Side-chain substitutions in a minibinder against a bacterial protein

The target is a carboxymuconolactone decarboxylase-like domain-containing protein from Actinomycetota.

Target sequence: MTPENETVPDRPGDADQHAPDARRRRGLEKMSEVYGWEMSDGPGIHFAHTADQLFAEVWTREGLSVRDRRLLLLGALAAGGQVDVAEIQAGAALGNGELTPEQLEEIALFLCYYVGWPLGTKMNMMFGQVIKNHRKSQR

Starting binder sequence: SNLSLFDLGLLFMKLILRRLERIGDDKDPETDSIFDQGFAFINTGDREGLRKLIYKKFTDKQIQRILNQ

Here is the predicted structure of the unmutated complex.
């Protein structure tokens, strides 16, 4: 009877990390950080791809921080004209302390030069409202 | 009255979590439908849709309890 020096285990660590329950939990935790509020579990295949793949496997990669990914996402949303969707990202960034009101103003100015003044101005107006609402919530 | 989309999203998530806690372990198609609609409004930036959903599906008492914390 020989000890198993070279036995490859079932990869319990990989199974735990990628098991449906663990993957969903990891995704919900990351979603909560990115949205800036506690995210409940949800049904359906669209939510499953959002939680189990986008957030559990992409937003969790070490190569960029959540803040870095959020800045990229703000740029992409601005360029696509998705200002209303970007409002959630701005609110979460302020609530999590990732960005300051002054930095949002810097972002809006920067975007005017790359996505154009109409879209950049819309982003600036949205940031203004988000900042106002954020300051109210801290009183 | 004029909550931002972020604040409406926060309110919605708190309301749905409390509803899930009261339902317990049972699956509830109505709650699933409310979640799907709310999450869709959040992800498409539809502030008015989310606000209308909240006030259609939750009572003023439930909403005020969250807002007055």

Nothing here is measured; every structure and every outcome is a computed prediction.

The first design carries S4L, at a binder loop serine that only grazes target E87 and N133. The predicted grip on the target loosens sharply, and the starting binder remains the current lead. The variant cannot be placed reliably, so its contacts are unknown. A small polar residue may suit these polar neighbours better than leucine does.

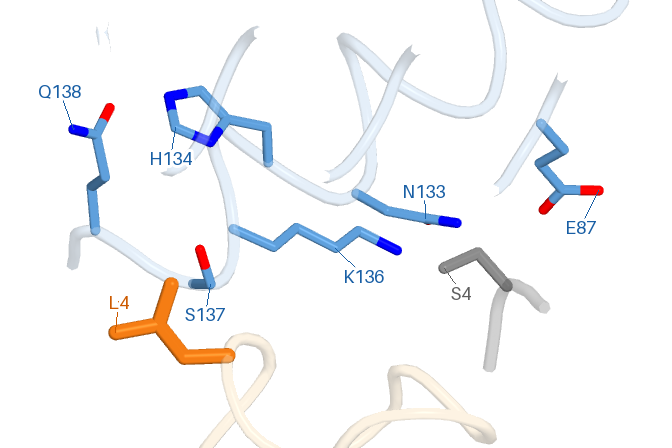
S4L is laid onto the earlier pose near target E87 and N133, with the old side chain gray, the new one orange and target residues blue. These views use one predicted model apiece and draw its polar contacts as dashes; the text follows the consensus of the predictions, so the two can differ.

L5E changes a leucine in the binder's first helix that rests against target D84 and I88 and makes a backbone hydrogen bond to target E87. This variant is predicted to bind far less strongly than the current lead. No dependable structure emerges, but glutamate would plausibly give up nonpolar packing while bringing negative charge close to two target acids.

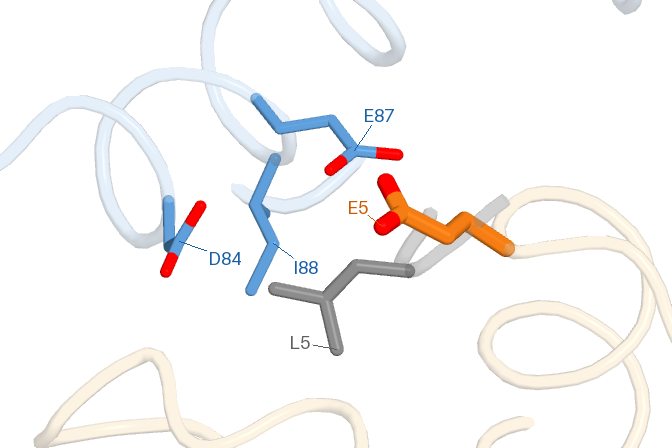
L5E is laid onto the earlier pose beside target D84, E87 and I88.

Next door, F6W replaces a ring that lies against target W37, G91 and A92. The binder ends up with about the same predicted binding, and F6 stays. Tryptophan keeps those contacts, adds target G36 and I88, hydrogen bonds to the backbone of target Y35 and makes a backbone hydrogen bond to target W37. The site seems to accept either aromatic, and the added contacts bring no evident gain.

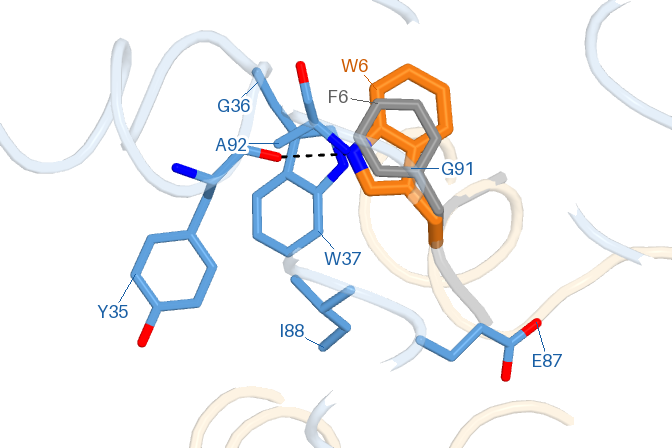
F6W is shown among target Y35, G36, W37, I88, G91 and A92.

One design combines M13K and T44I. Binder M13, in the first helix, contacts target M39, while binder T44, in the second, just brushes target V85. The modelled grip loosens, and neither substitution is kept. The binding geometry is uncertain. A charge against the target's methionine could be costly, but the two effects cannot be separated.

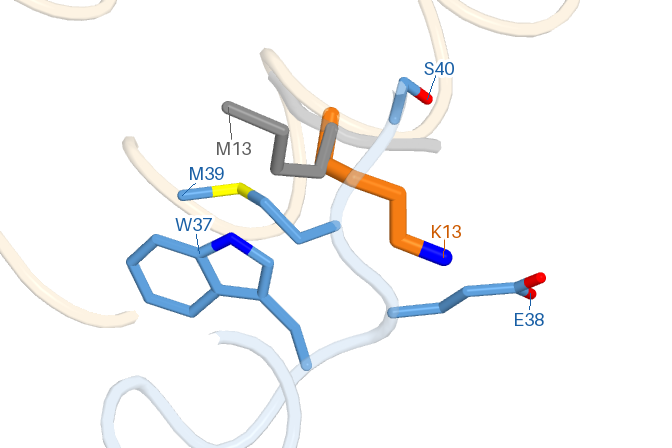
M13K is shown with target W37, E38, M39 and S40.

G9Y and I42Y put a tyrosine on each helix. Binder G9 scarcely reaches target W37, and binder I42 sits against target Y35 and W37. Computed binding is much weaker than for the current lead, with no trustworthy placement. Two large rings may crowd the space around target W37, though either alone could be responsible.

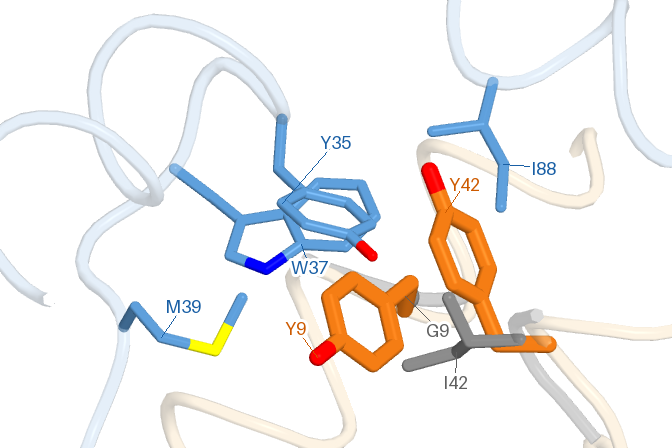
G9Y and I42Y are laid onto the earlier pose near target Y35, W37, M39 and I88.

D32M replaces a second-helix aspartate that leans on target P43. The binder ends up binding far worse in the prediction, and D32 stays. There are no reliable new contacts to read. Although proline is nonpolar, this position may need a polar side chain, perhaps to face solvent or stabilize the binder's helix.

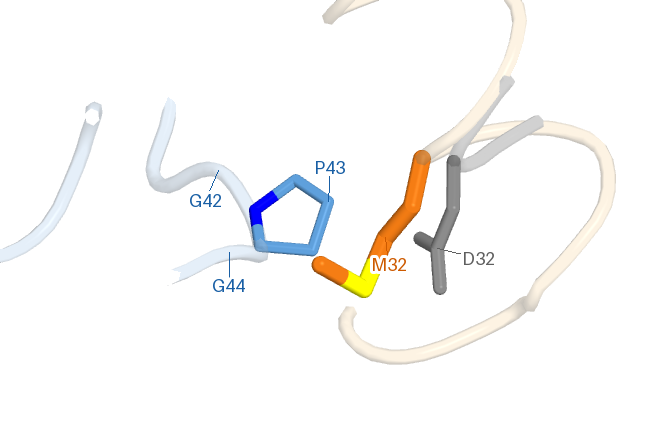
D32M is laid onto the earlier pose beside target G42, P43 and G44.

F39Y and I42K both alter the second helix. Binder F39 nestles among target M31, M39, F47 and T50, and binder I42 meets target Y35 and W37. The predicted grip loosens greatly, and the pair is dropped. No clear arrangement is found. Burying a hydroxyl and a charge in this largely nonpolar patch is probably unfavorable, but their shares of the loss are unknown.

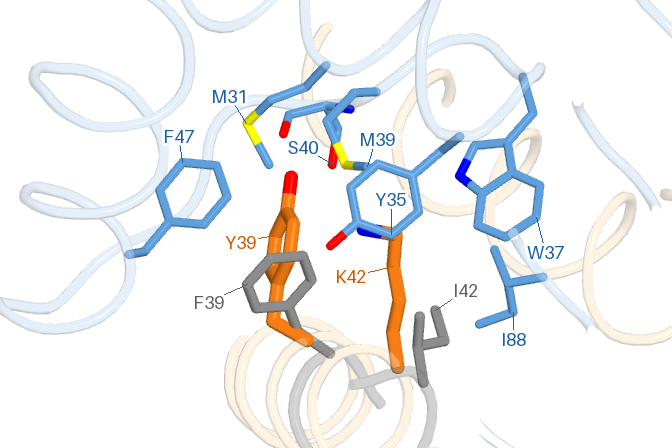
F39Y and I42K are laid onto the earlier pose among target M31, Y35, W37, M39 and F47.

F35L changes a second-helix ring that covers target D41, G42, P43 and F47. The variant is expected to bind far less strongly than the current lead. Its position on the target is unresolved. Since leucine is also hydrophobic, the size and flat face of phenylalanine probably matter here.

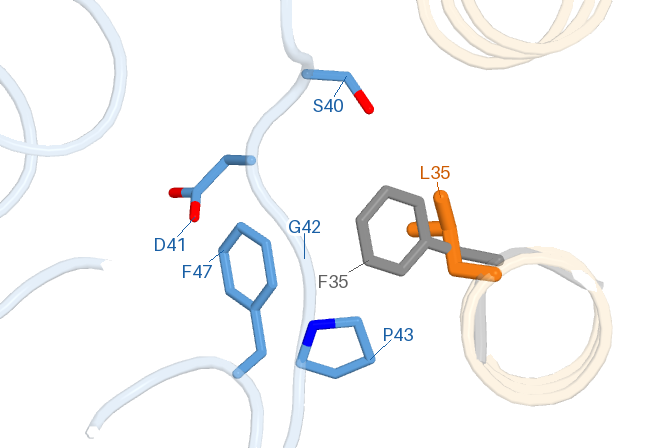
F35L is laid onto the earlier pose against target D41, G42, P43 and F47.

D36E lengthens a second-helix acid that only skims target P43. The binder ends up with far better predicted binding, and this design becomes the current lead. Binder E36 now rests against the proline. Its extra methylene likely supplies the reach for packing while leaving the charge unchanged.

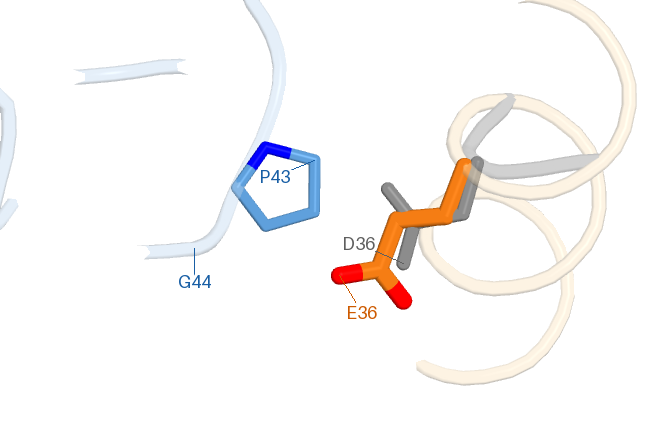
D36E is shown beside target P43 and G44.

On that background come L5K and L10Y. Binder L5 contacts target I88 and makes a backbone hydrogen bond to target E87, while binder L10, also in the first helix, lies on target W37. The computed grip loosens sharply, and both leucines stay. Binder K5 forms salt bridges with target D84 and E87 but loses the leucine's packing partner and backbone bond; binder Y10 still meets target W37. The salt bridges may not repay what is lost, although the tyrosine could also contribute.

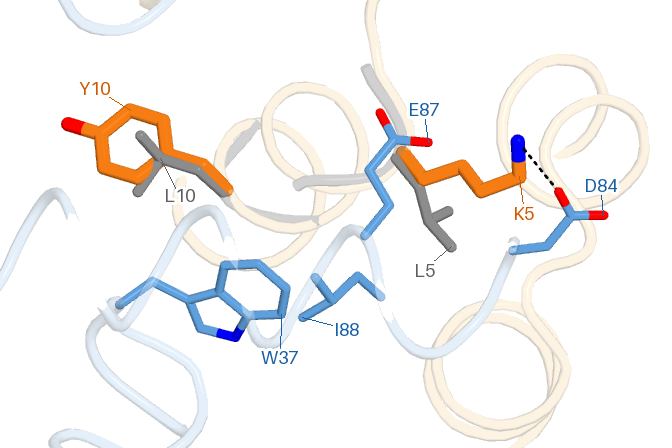
L5K and L10Y are shown with target W37, D84, E87 and I88.

K27W alters a binder loop lysine that has no consistent contact with the target. Predicted binding is far weaker than for the current lead, and no reliable complex results. The contacts do not explain this; an effect on the binder's own loop is one possibility.

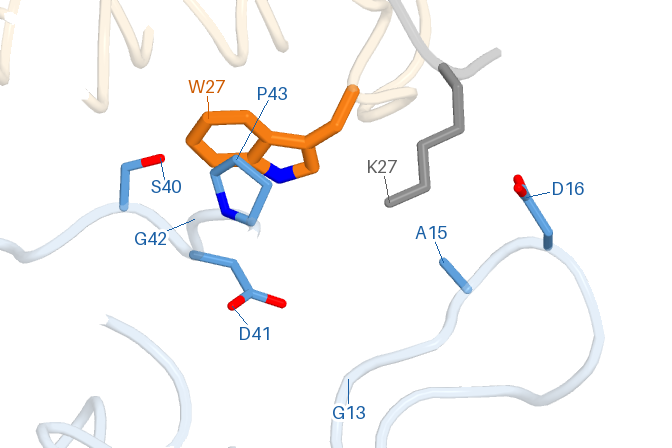
K27W is laid onto the earlier pose, with target D16, S40, D41 and P43 among the residues drawn.

K27D changes the same loop residue, now together with F35H, where the binder's ring lies against target S40, G42, P43 and F47. The binder ends up binding much worse in the model, so neither is kept. Its placement is uncertain. A smaller, more polar ring failing to stand in for phenylalanine would agree with F35L, but binder position 27 is also sensitive to substitution.

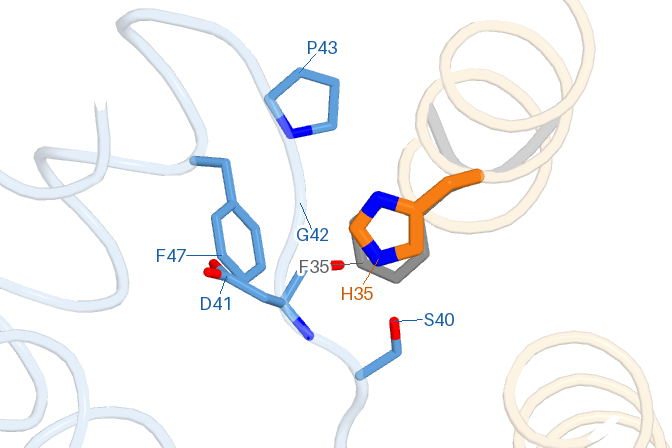
F35H is laid onto the earlier pose near target S40, G42, P43 and F47.

L17K replaces a first-helix leucine that touches target E38 and S40. The predicted grip tightens, and the current lead now carries D36E and L17K. Lysine lies along target E38 and forms a salt bridge with it, which likely suits this acidic spot better. Elsewhere, binder F6 gains a backbone hydrogen bond to target E87 and binder F35 gains contact with target D41, while binder R47 loses a salt bridge to target E87.

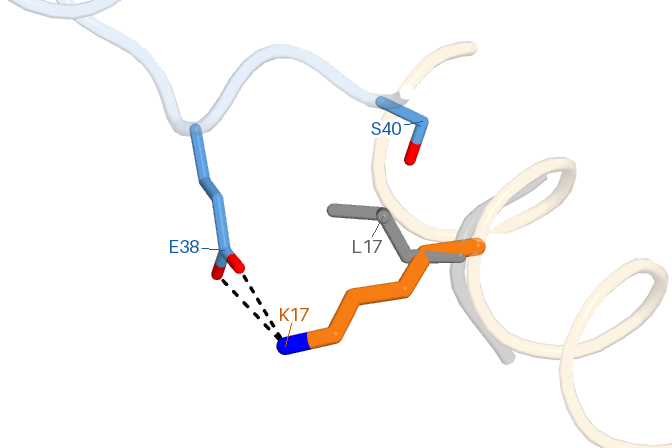
L17K is shown with target E38 and S40.

N43Q extends a second-helix amide that hydrogen bonds to target Y35. The variant is predicted to bind about as strongly as the current lead, which keeps N43. Glutamine loses the bond and makes only glancing contact with target Y35, H46, T50 and V85. The bond may be worth little, or those light contacts may offset its loss.

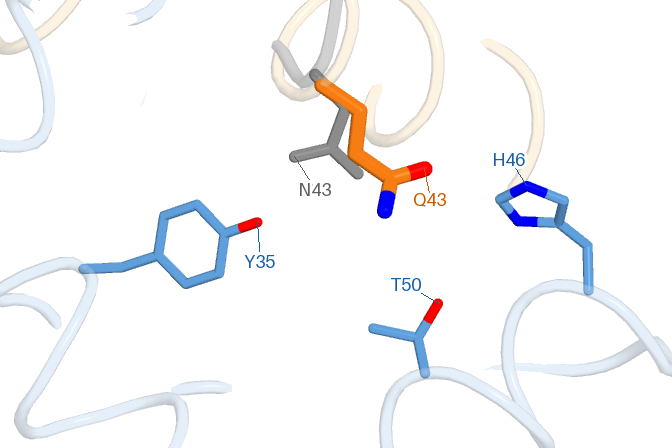
N43Q is shown near target Y35, H46 and T50.

D32A shortens the binder aspartate that rests on target P43. The binder ends up with worse predicted binding, and D32 stays. Alanine still touches the proline, but binder F35 loses its contact there, and binder M13 loses target S40. Together with D32M, this suggests that aspartate offers something nonpolar residues lack, perhaps by helping to position the helix.

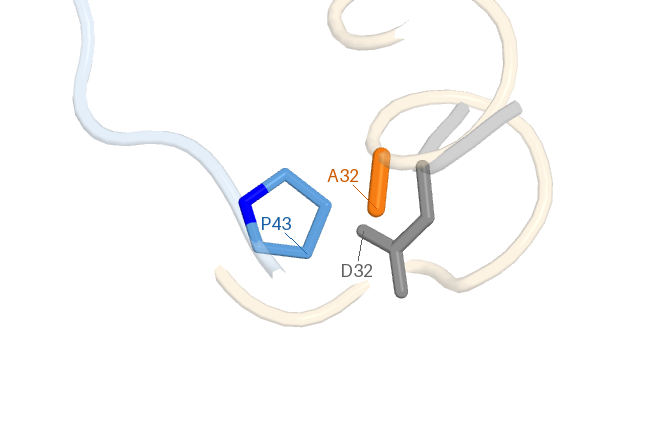
D32A is shown beside target P43.

D7Q and L20R both change the first helix, where binder D7 lightly brushes target N133 and binder L20 just reaches target S40 and D41. The modelled grip tightens, and both join the current lead. Binder Q7 remains at the fringe of target N133, binder R20 hydrogen bonds to the backbone of target D41, and binder F35 loses contact with target P43. The new bond is a plausible source of the gain, but neither substitution is tested alone.

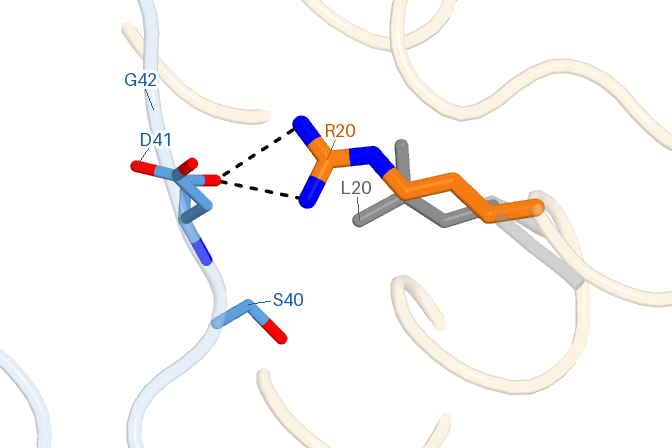
L20R is shown with target S40, D41 and G42.

The best design overall carries D7Q, L17K, L20R and D36E. It is predicted to bind far better than the starting binder, and its interface is modelled with confidence.

Final binder sequence: SNLSLFQLGLLFMKLIKRRRERIGDDKDPETDSIFEQGFAFINTGDREGLRKLIYKKFTDKQIQRILNQ

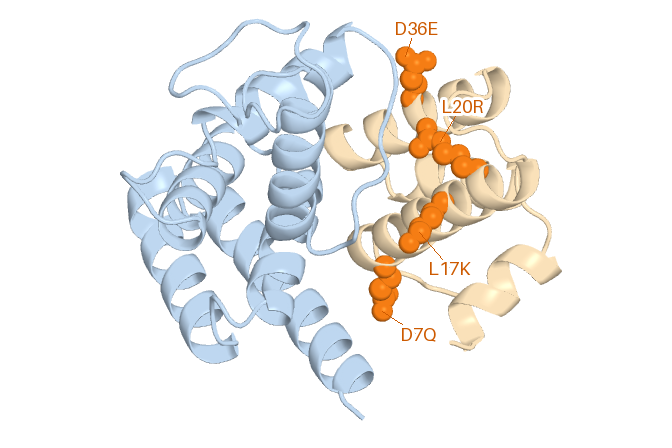
The final complex is shown with the target pale blue, the binder pale orange and the side chains of D7Q, L17K, L20R and D36E as orange spheres.

For this target, the predictions favor a hydrophobic face spread over two helices. On the first, binder L5 covers target I88, an aromatic at binder position 6 meets target W37, G91 and A92, and binder L10 and M13 also lie against target W37. On the second, binder F35 spans the target loop around G42 and reaches target F47, while binder F39 and I42 fill the patch of target M31, Y35, W37 and M39. Single substitutions support leucine at binder position 5, phenylalanine or tryptophan at 6 and phenylalanine at 35; evidence for the others comes only from paired changes.

Around that face, the predictions favor polar side chains with suitable reach: binder S4 hydrogen bonding to target E87, binder D32 and the longer acid E36 against target P43, binder K17 paired with target E38, and possibly binder R20 at the backbone of target D41. Either amide serves at binder position 43. They argue against putting charges or tyrosines into the hydrophobic face, shrinking binder F35, or placing nonpolar residues at binder positions 4, 27 and 32, even where contact with the target looks slight or absent.